# Designing a minibinder against a DUF1905 domain-containing protein

The target is a DUF1905 domain-containing protein.

Target sequence: MTTTSQPVDAAFSCVIAKDGAFPTYLELPGSAEVLGTRRAVRVAGTLDGHPFAATLMPSGRGPHWLPLKKALCAQIGKSEAGAPVQVHLAERAG

Starting minibinder sequence: QDVHDEIIRILRNARANGESPLVAFKRGLRRIVRRELRHSAGDPELPSAMFKMHVKKYAGEVAKYQ

Here is the predicted structure of the unmutated complex.
């Protein structure tokens, strides 16, 4: 599998999730179908218009999870479970 | 193929070999996390987060093999 960057134009309407002691994260509905894989994928794009790059985590058979670190939460001004976040993916590796 | 299939294979093998499914699952999951996140160097919280999320997600599945 090559690691060359590819353009992507994918949008997801997400809500912030928390799971006990876990960091906050987003579940990206339909991402496995859009990206053609359920494996980890490096991506870049925006969260509520703020640029980001991250590795999307596999969830098994479900959609990918995007971990929201404290710095990303601060950039978008949101950290509470249920808060809406608009995700746009512009690039992906692989 | 995907992480789910690999986890199920680990659990089936553990049961067939008389190994604790939980022990085999956690050992295999650590390997999976390391593999999947190998290109995410410099993010020390991500492996722990992935591990913990999958432990919770698969707790019911692991219980089926005990």
């Amino acid at each position: 599998m090559t690691t060359t960057s590819q353009p992507v134009d994918a949008a997801f309407s997400c809500v912030i999730a928390k799971d006990g002691a876990f960091p906050t994260y987003l579940e990206l509905p339909g991402s496995a179908e859009v990206l053609g894989t359920r494996r980890a994928v490096r991506v870049a794009g925006t969260l509520d218009g703020h640029p980001f790059a991250a590795t999307l985590m596999p969830s098994g058979r479900g959609p990918h999870w995007l971990p929201l670190k404290k710095a990303l939460c601060a950039q978008i001004g949101k950290s509470e479970a249920g808060a809406p976040v608009q995700v746009h993916l512009a690039e992906r590796a692989g | 193929q995907d992480v789910h299939d690999e986890i199920i294979r680990i659990l089936r093998n553990a049961r067939a070999n008389g190994e604790s499914p939980l022990v085999a699952f956690k050992r295999g999951l650590r390997r999976i996390v390391r593999r999947e996140l190998r290109h995410s160097a410099g993010d020390p919280e991500l492996p722990s987060a992935m591990f913990k999320m999958h432990v919770k997600k698969y707790a019911g599945e692991v219980a089926k093999y005990q």

All structures here are predicted, and every change in binding is calculated from them rather than measured.

## The binder's second and third helices

What does p.Lys56Arg do in helix 3? Computed binding stays about the same, and the parent sequence is kept. Arginine preserves the lysine's packing and salt bridge with target Asp19 and also reaches target Phe22. Either positive side chain appears to suit this spot.

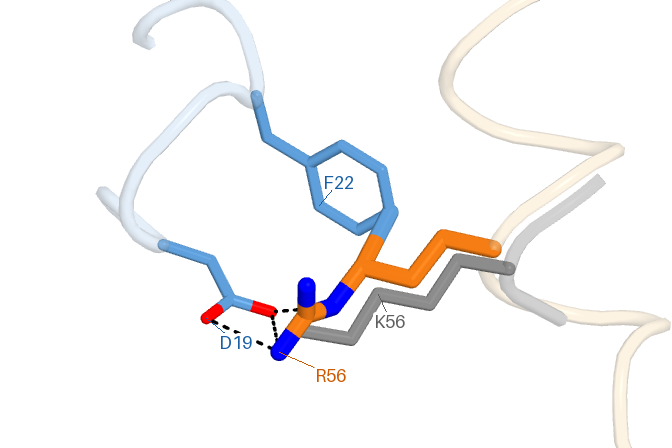
The p.Lys56Arg site with target Asp19 and Phe22, showing the old side chain in gray, the new one in orange and target residues in blue. Here and below, any dashes link polar atoms that lie close in one sampled model; a bond that most other predictions lack is treated as absent in the text.

How does p.Arg31Lys/p.Ala49Phe fare? It ranks higher and becomes the parent sequence. Position 31, in helix 2, has no lasting contact with the target as either residue. In helix 3, Ala49 only grazes target Phe22, whereas Phe49 lies against target Phe22, Tyr25, Met57, Trp65 and Pro67. Binder Met53 also gains contact with target Asp19, and binder His54 with target Ser59. A ring covering this largely nonpolar patch is the likely explanation, although the variant does not separate the two mutations.

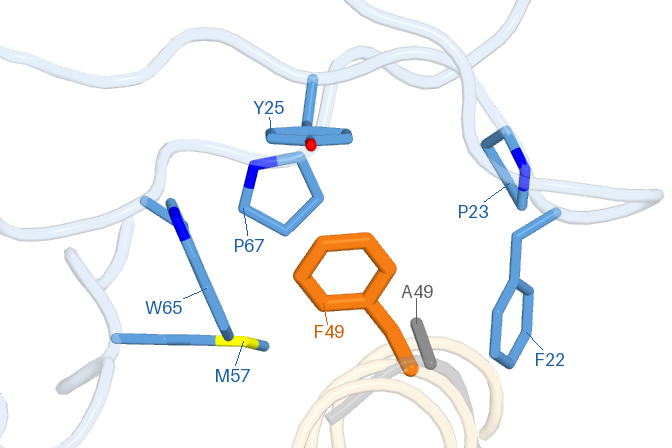
The p.Ala49Phe site with target Phe22, Pro23, Tyr25, Met57, Trp65 and Pro67.

What happens when p.Glu36Asp/p.Met50Gly shortens a side chain in each of these helices? Predicted binding is much weaker. Asp36 keeps the salt bridge to target Arg39 but lacks the glutamate's packing against Arg39, Ala40 and Pro58 and its hydrogen bond to the Ala40 backbone. Gly50 gives up the methionine's contact with target Pro58 and only brushes Met57. Lost reach may matter at both sites, and glycine can destabilize a helix, but neither mutation can be blamed alone.

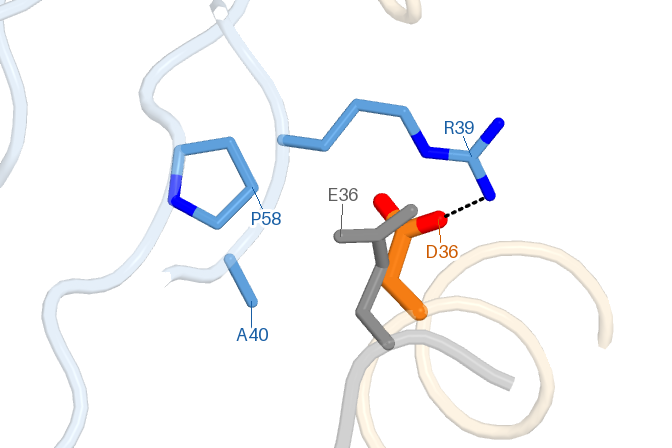
The p.Glu36Asp site with target Arg39, Ala40 and Pro58.

## The connecting loop and the outer helices

Does p.His39Phe, in the loop after helix 2, make a difference? The variant ranks about level with the parent sequence and is not kept. Phenylalanine touches target Met1, as histidine does, and adds packing and a backbone hydrogen bond with target Arg42. Binder Phe49 meanwhile loses target Phe22, so the gains and the loss may cancel.

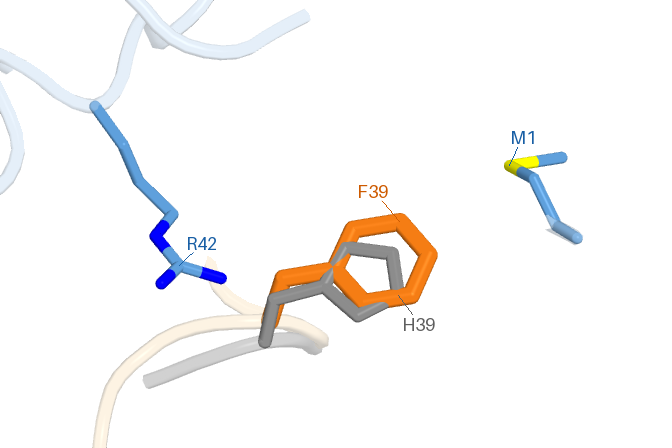
The p.His39Phe site with target Met1 and Arg42.

What about p.Ser40Thr, next along the loop? The calculation shows no real preference, so serine stays. Ser40 forms a hydrogen bond with target Thr55, while the branched threonine hardly meets that residue. This particular bond therefore seems dispensable.

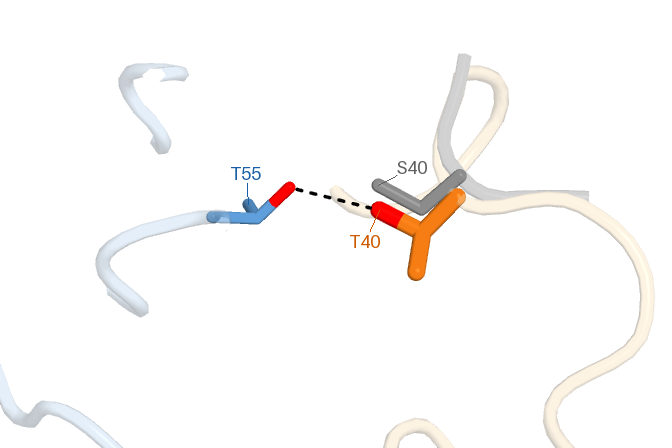
The p.Ser40Thr site with target Thr55.

What follows when p.Asp5Gln removes a charge from helix 1? Computed binding goes down. Asp5 forms a salt bridge with target Arg61, and the neutral glutamine finds no steady partner. The position appears to need a negative charge, not merely a polar group.

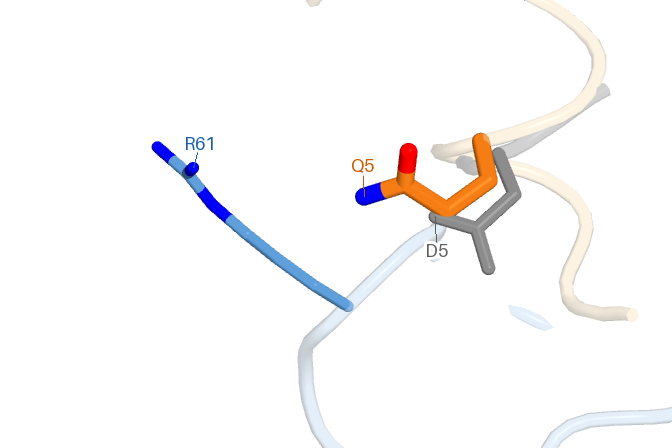
The p.Asp5Gln site with target Arg61.

How does helix 3 respond to p.Lys57Asn? The variant is a poorer predicted binder. Lys57 rests against target Ser59 and Trp65 and hydrogen-bonds to the Ser59 backbone. Asparagine retains only Trp65, probably because it is too short to span both. The salt bridge from binder Asp5 to target Arg61 also disappears, which may contribute.

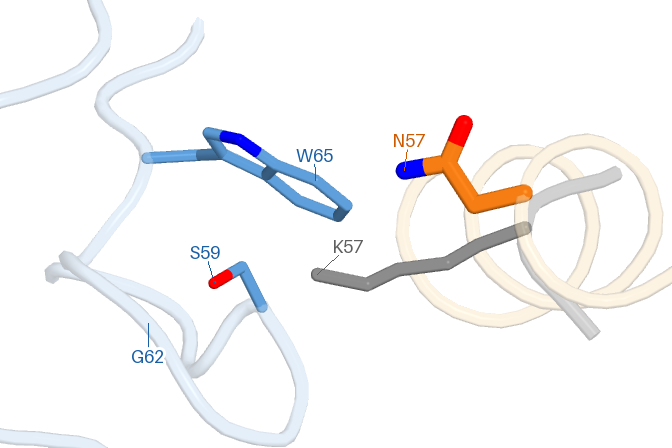
The p.Lys57Asn site with target Ser59, Gly62 and Trp65.

## The ends of helix 3 and the loop before it

What is the effect of p.Pro47Leu, early in helix 3? Predicted binding is stronger, and the mutation is carried forward. Neither residue engages the target consistently. Elsewhere, binder Glu45 gains contact with target Lys69, while binder His54 loses its hydrogen bond to target Pro58 and binder Lys57 its packing against target Ser59. These shifts do not clearly explain the gain; leucine may simply support the helix better than proline.

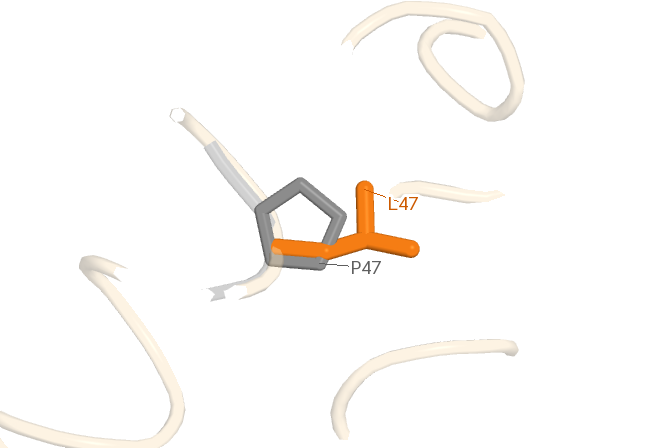
The p.Pro47Leu site, with no target residue near enough to draw.

And p.Glu61Ile, toward the other end of that helix? Computed binding is essentially unchanged, and Glu61 stays. Neither side chain has a stable target contact, which may be why trading a charge for a hydrophobic group matters little, despite some rearranged contacts elsewhere.

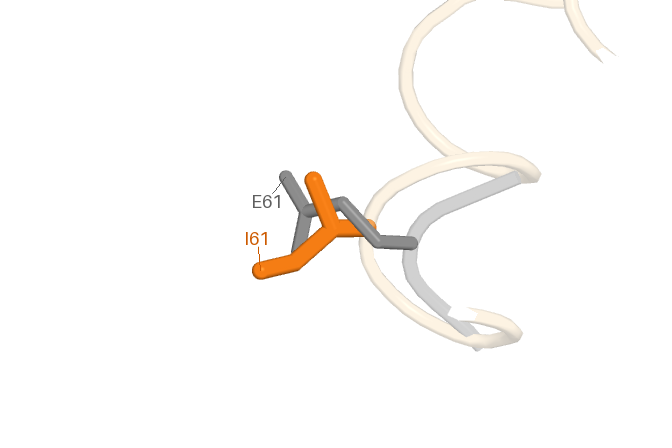
The p.Glu61Ile site, with no target residue close enough to show.

How does the loop mutation p.Ser40Asp compare? It is favored by the calculation and joins the parent sequence. Aspartate hydrogen-bonds to target Thr55 just as serine does. Binder Glu36 gains packing against target Ala40, and binder Glu45 loses target Lys69. Since threonine makes no difference here, the benefit may come from placing a negative charge near the target's arginines, although Asp40 forms no salt bridge in this variant.

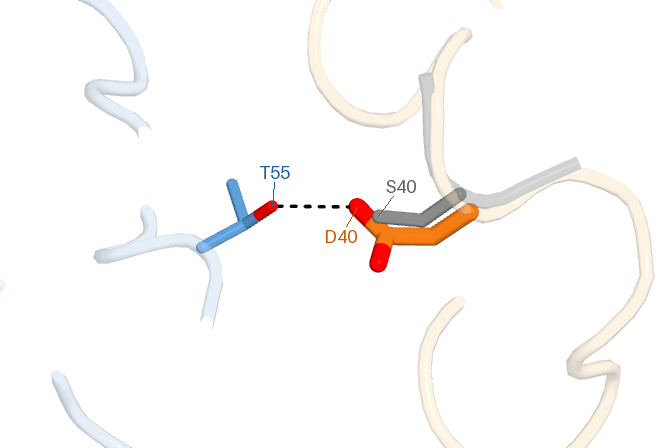
The p.Ser40Asp site with target Thr55.

What does p.Gly42Asn do in the same loop? Computed binding goes down sharply. Neither residue holds a contact with the target, but binder Glu36, Leu37 and His39 lose their packing against target Pro58, Thr55 and Arg42, respectively. A new salt bridge from binder Asp40 to target Arg42 does not compensate. Glycine may allow a loop shape that keeps its neighbors in place.

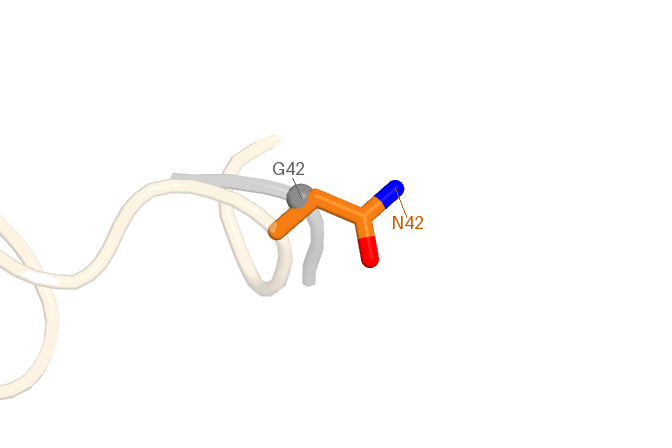
The p.Gly42Asn site, with no target residue within drawing range.

## The target's aromatic patch

What comes of p.Phe49Tyr/p.Lys57Ile in helix 3? The pair ranks lower. Tyr49 gains packing and a backbone hydrogen bond with target Pro23 but loses Tyr25 and Trp65. Ile57 touches target Ser59 and Trp65 without the lysine's hydrogen bond, and binder Glu36, Leu37 and Leu46 each lose some packing. The added hydroxyl may draw the ring out of position, though either mutation could be responsible.

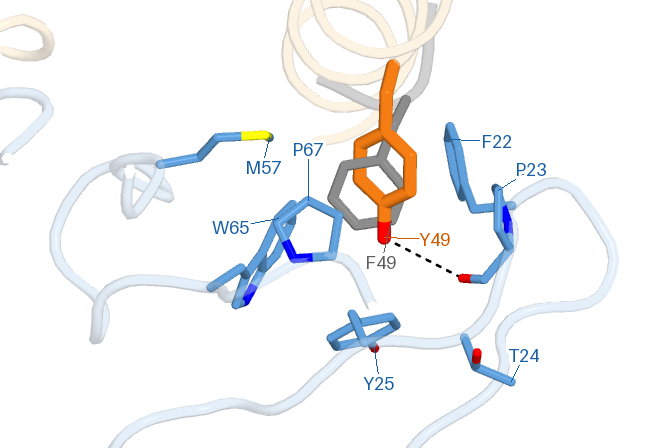
The p.Phe49Tyr site with target Phe22, Pro23, Thr24, Tyr25, Met57, Trp65 and Pro67.

What if both positions become aliphatic, as in p.Phe49Val/p.Lys57Leu? Predicted binding is weaker. Val49 meets only target Pro23, abandoning the broad patch that phenylalanine covers. Leu57 lies against target Ser59, but its side chain cannot form a hydrogen bond. Both losses are plausible causes, and their shares cannot be separated.

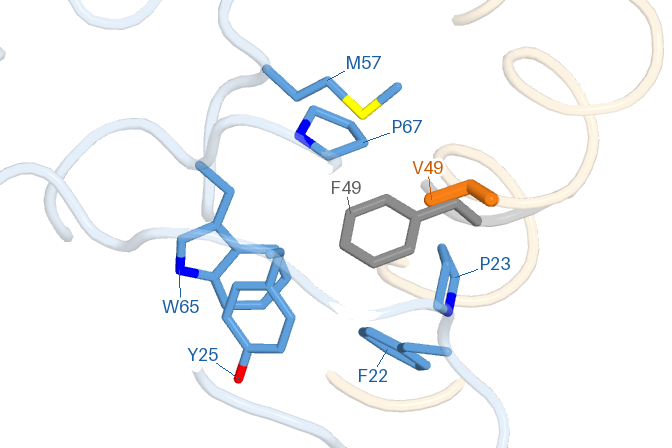
The p.Phe49Val site with target Phe22, Pro23, Tyr25, Met57, Trp65 and Pro67.

## From the binder's N-terminus to helix 2

How does p.Pro21Ala, at the start of helix 2, turn out? It is strongly disfavored by the calculation. Position 21 has no steady target partner before or after. Yet binder Asp2, Leu37 and His39 lose contact with target Arg38, Thr55 and Arg42, respectively, while binder Asp40 gains a salt bridge to Arg42. The effect seems indirect: proline may set where helix 2 begins and thus how it is presented.

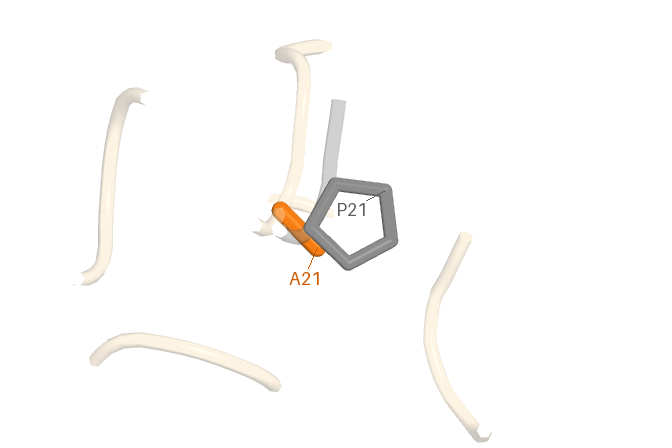
The p.Pro21Ala site, with no target residue near enough to appear.

What happens when p.Asp2Phe/p.Asp5Phe puts rings near the N-terminus? The result is a far poorer predicted binder. Phe2 still lies against target Arg38, but Phe5 only skims target Arg61, where aspartate makes a salt bridge. Binder Leu37, His39 and Lys57 lose packing too. The drop fits the charge preference suggested by p.Asp5Gln, although the mutation at position 2 may add to it.

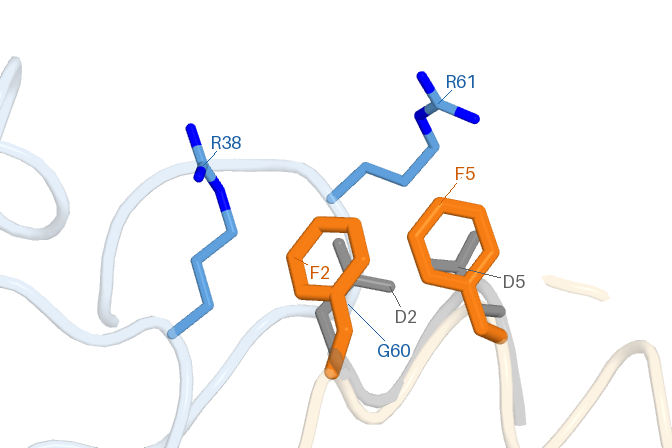
The p.Asp2Phe/p.Asp5Phe sites with target Arg38, Gly60 and Arg61.

## The middle of helix 3

What does the larger ring of p.Tyr58Trp bring? Computed binding goes up, and this variant becomes the parent sequence. Tyr58 lightly brushes target Ser59, Gly60 and Arg61, while Trp58 makes no persistent contact. Binder Asp2 gains a salt bridge to target Arg38, but binder Lys57 loses its hydrogen bond to target Ser59 and its packing against Trp65. The contacts offer no clear reason for the improvement.

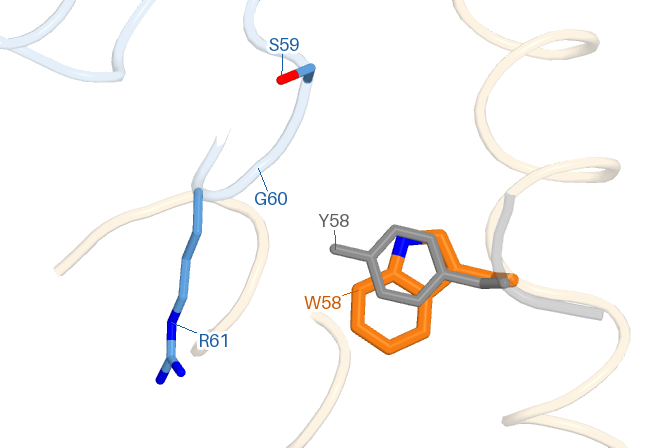
The p.Tyr58Trp site with target Ser59, Gly60 and Arg61.

Where does p.Phe49Asn/p.His54Phe land? It ranks far lower. In the parent sequence, Phe49 covers target Pro23, Tyr25, Met57, Trp65 and Pro67, whereas the small, polar Asn49 reaches only Phe22 and Pro23. Phe54 sits against target Pro58 and Ser59 but lacks the histidine's hydrogen bond to the Pro58 backbone and its contact with Trp65. Both positions thus let go of target Trp65, which may help explain the size of the combined drop.

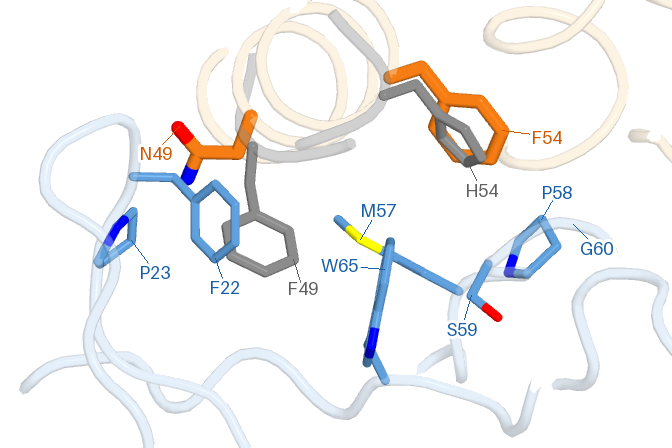
The p.Phe49Asn/p.His54Phe sites with target Phe22, Pro23, Met57, Pro58, Ser59, Gly60 and Trp65.

What does p.Phe49Lys do on its own? Predicted binding is weaker, so phenylalanine stays. Lysine keeps target Pro23 and Pro67 and adds a hydrogen bond to the Thr24 backbone, but loses Tyr25, Met57 and Trp65. Because only position 49 changes, this is the clearest sign that broad nonpolar coverage there is worth more than an added polar bond.

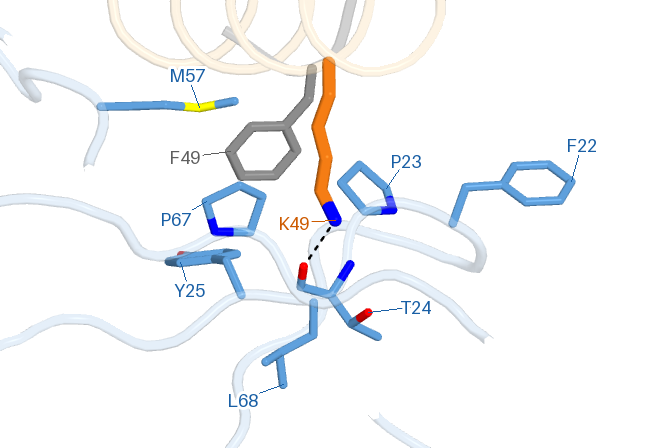
The p.Phe49Lys site with target Phe22, Pro23, Thr24, Tyr25, Met57, Pro67 and Leu68.

## The interface as a whole

Which design comes out on top? It carries p.Arg31Lys/p.Ser40Asp/p.Pro47Leu/p.Ala49Phe/p.Tyr58Trp and ranks far higher than the starting design, with a confidently predicted interface.

Final minibinder sequence: QDVHDEIIRILRNARANGESPLVAFKRGLRKIVRRELRHDAGDPELLSFMFKMHVKKWAGEVAKYQ

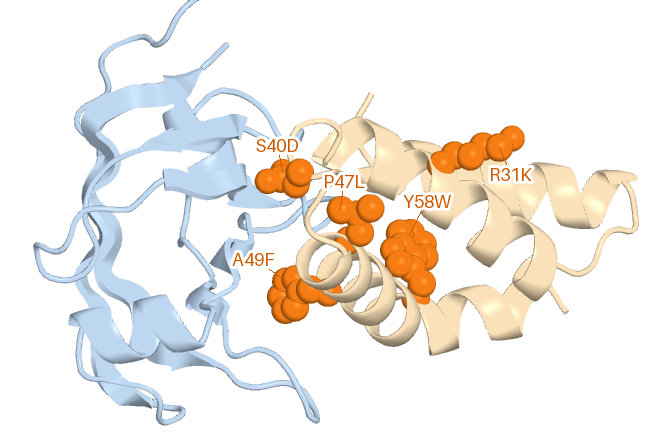
The final complex, with the target in pale blue, the binder in pale orange and side chains that differ from the start as orange spheres.

What does this target want from a binder? The predictions favor a nonpolar face on helix 3, where Leu46, Phe49, Met50 and Met53 together cover target Tyr25, Met57, Pro58, Trp65 and Pro67. Phenylalanine is the preferred residue among those tried at position 49. Beside this face, binder Leu37 meets target Thr55 and Met57, while binder His54 and the long, acidic Glu36 hydrogen-bond to the backbones of target Pro58 and Ala40.

Around that center, the predictions favor complementary charges. Binder Asp2, Asp5, Glu36 and Asp43 pair with target Arg38, Arg61, Arg39 and Lys69, respectively, and either lysine or arginine at binder position 56 pairs with target Asp19. Binder Asp40 is favored beside target Thr55, as are binder Leu47 and Trp58, which seem to act indirectly.

The calculation disfavors neutralizing Asp5, shortening Lys57 to asparagine, trimming Glu36 and Met50 together, and every variant that replaces Phe49. It also strongly disfavors p.Pro21Ala and p.Gly42Asn, so a binder residue with no steady target contact is not necessarily free to change.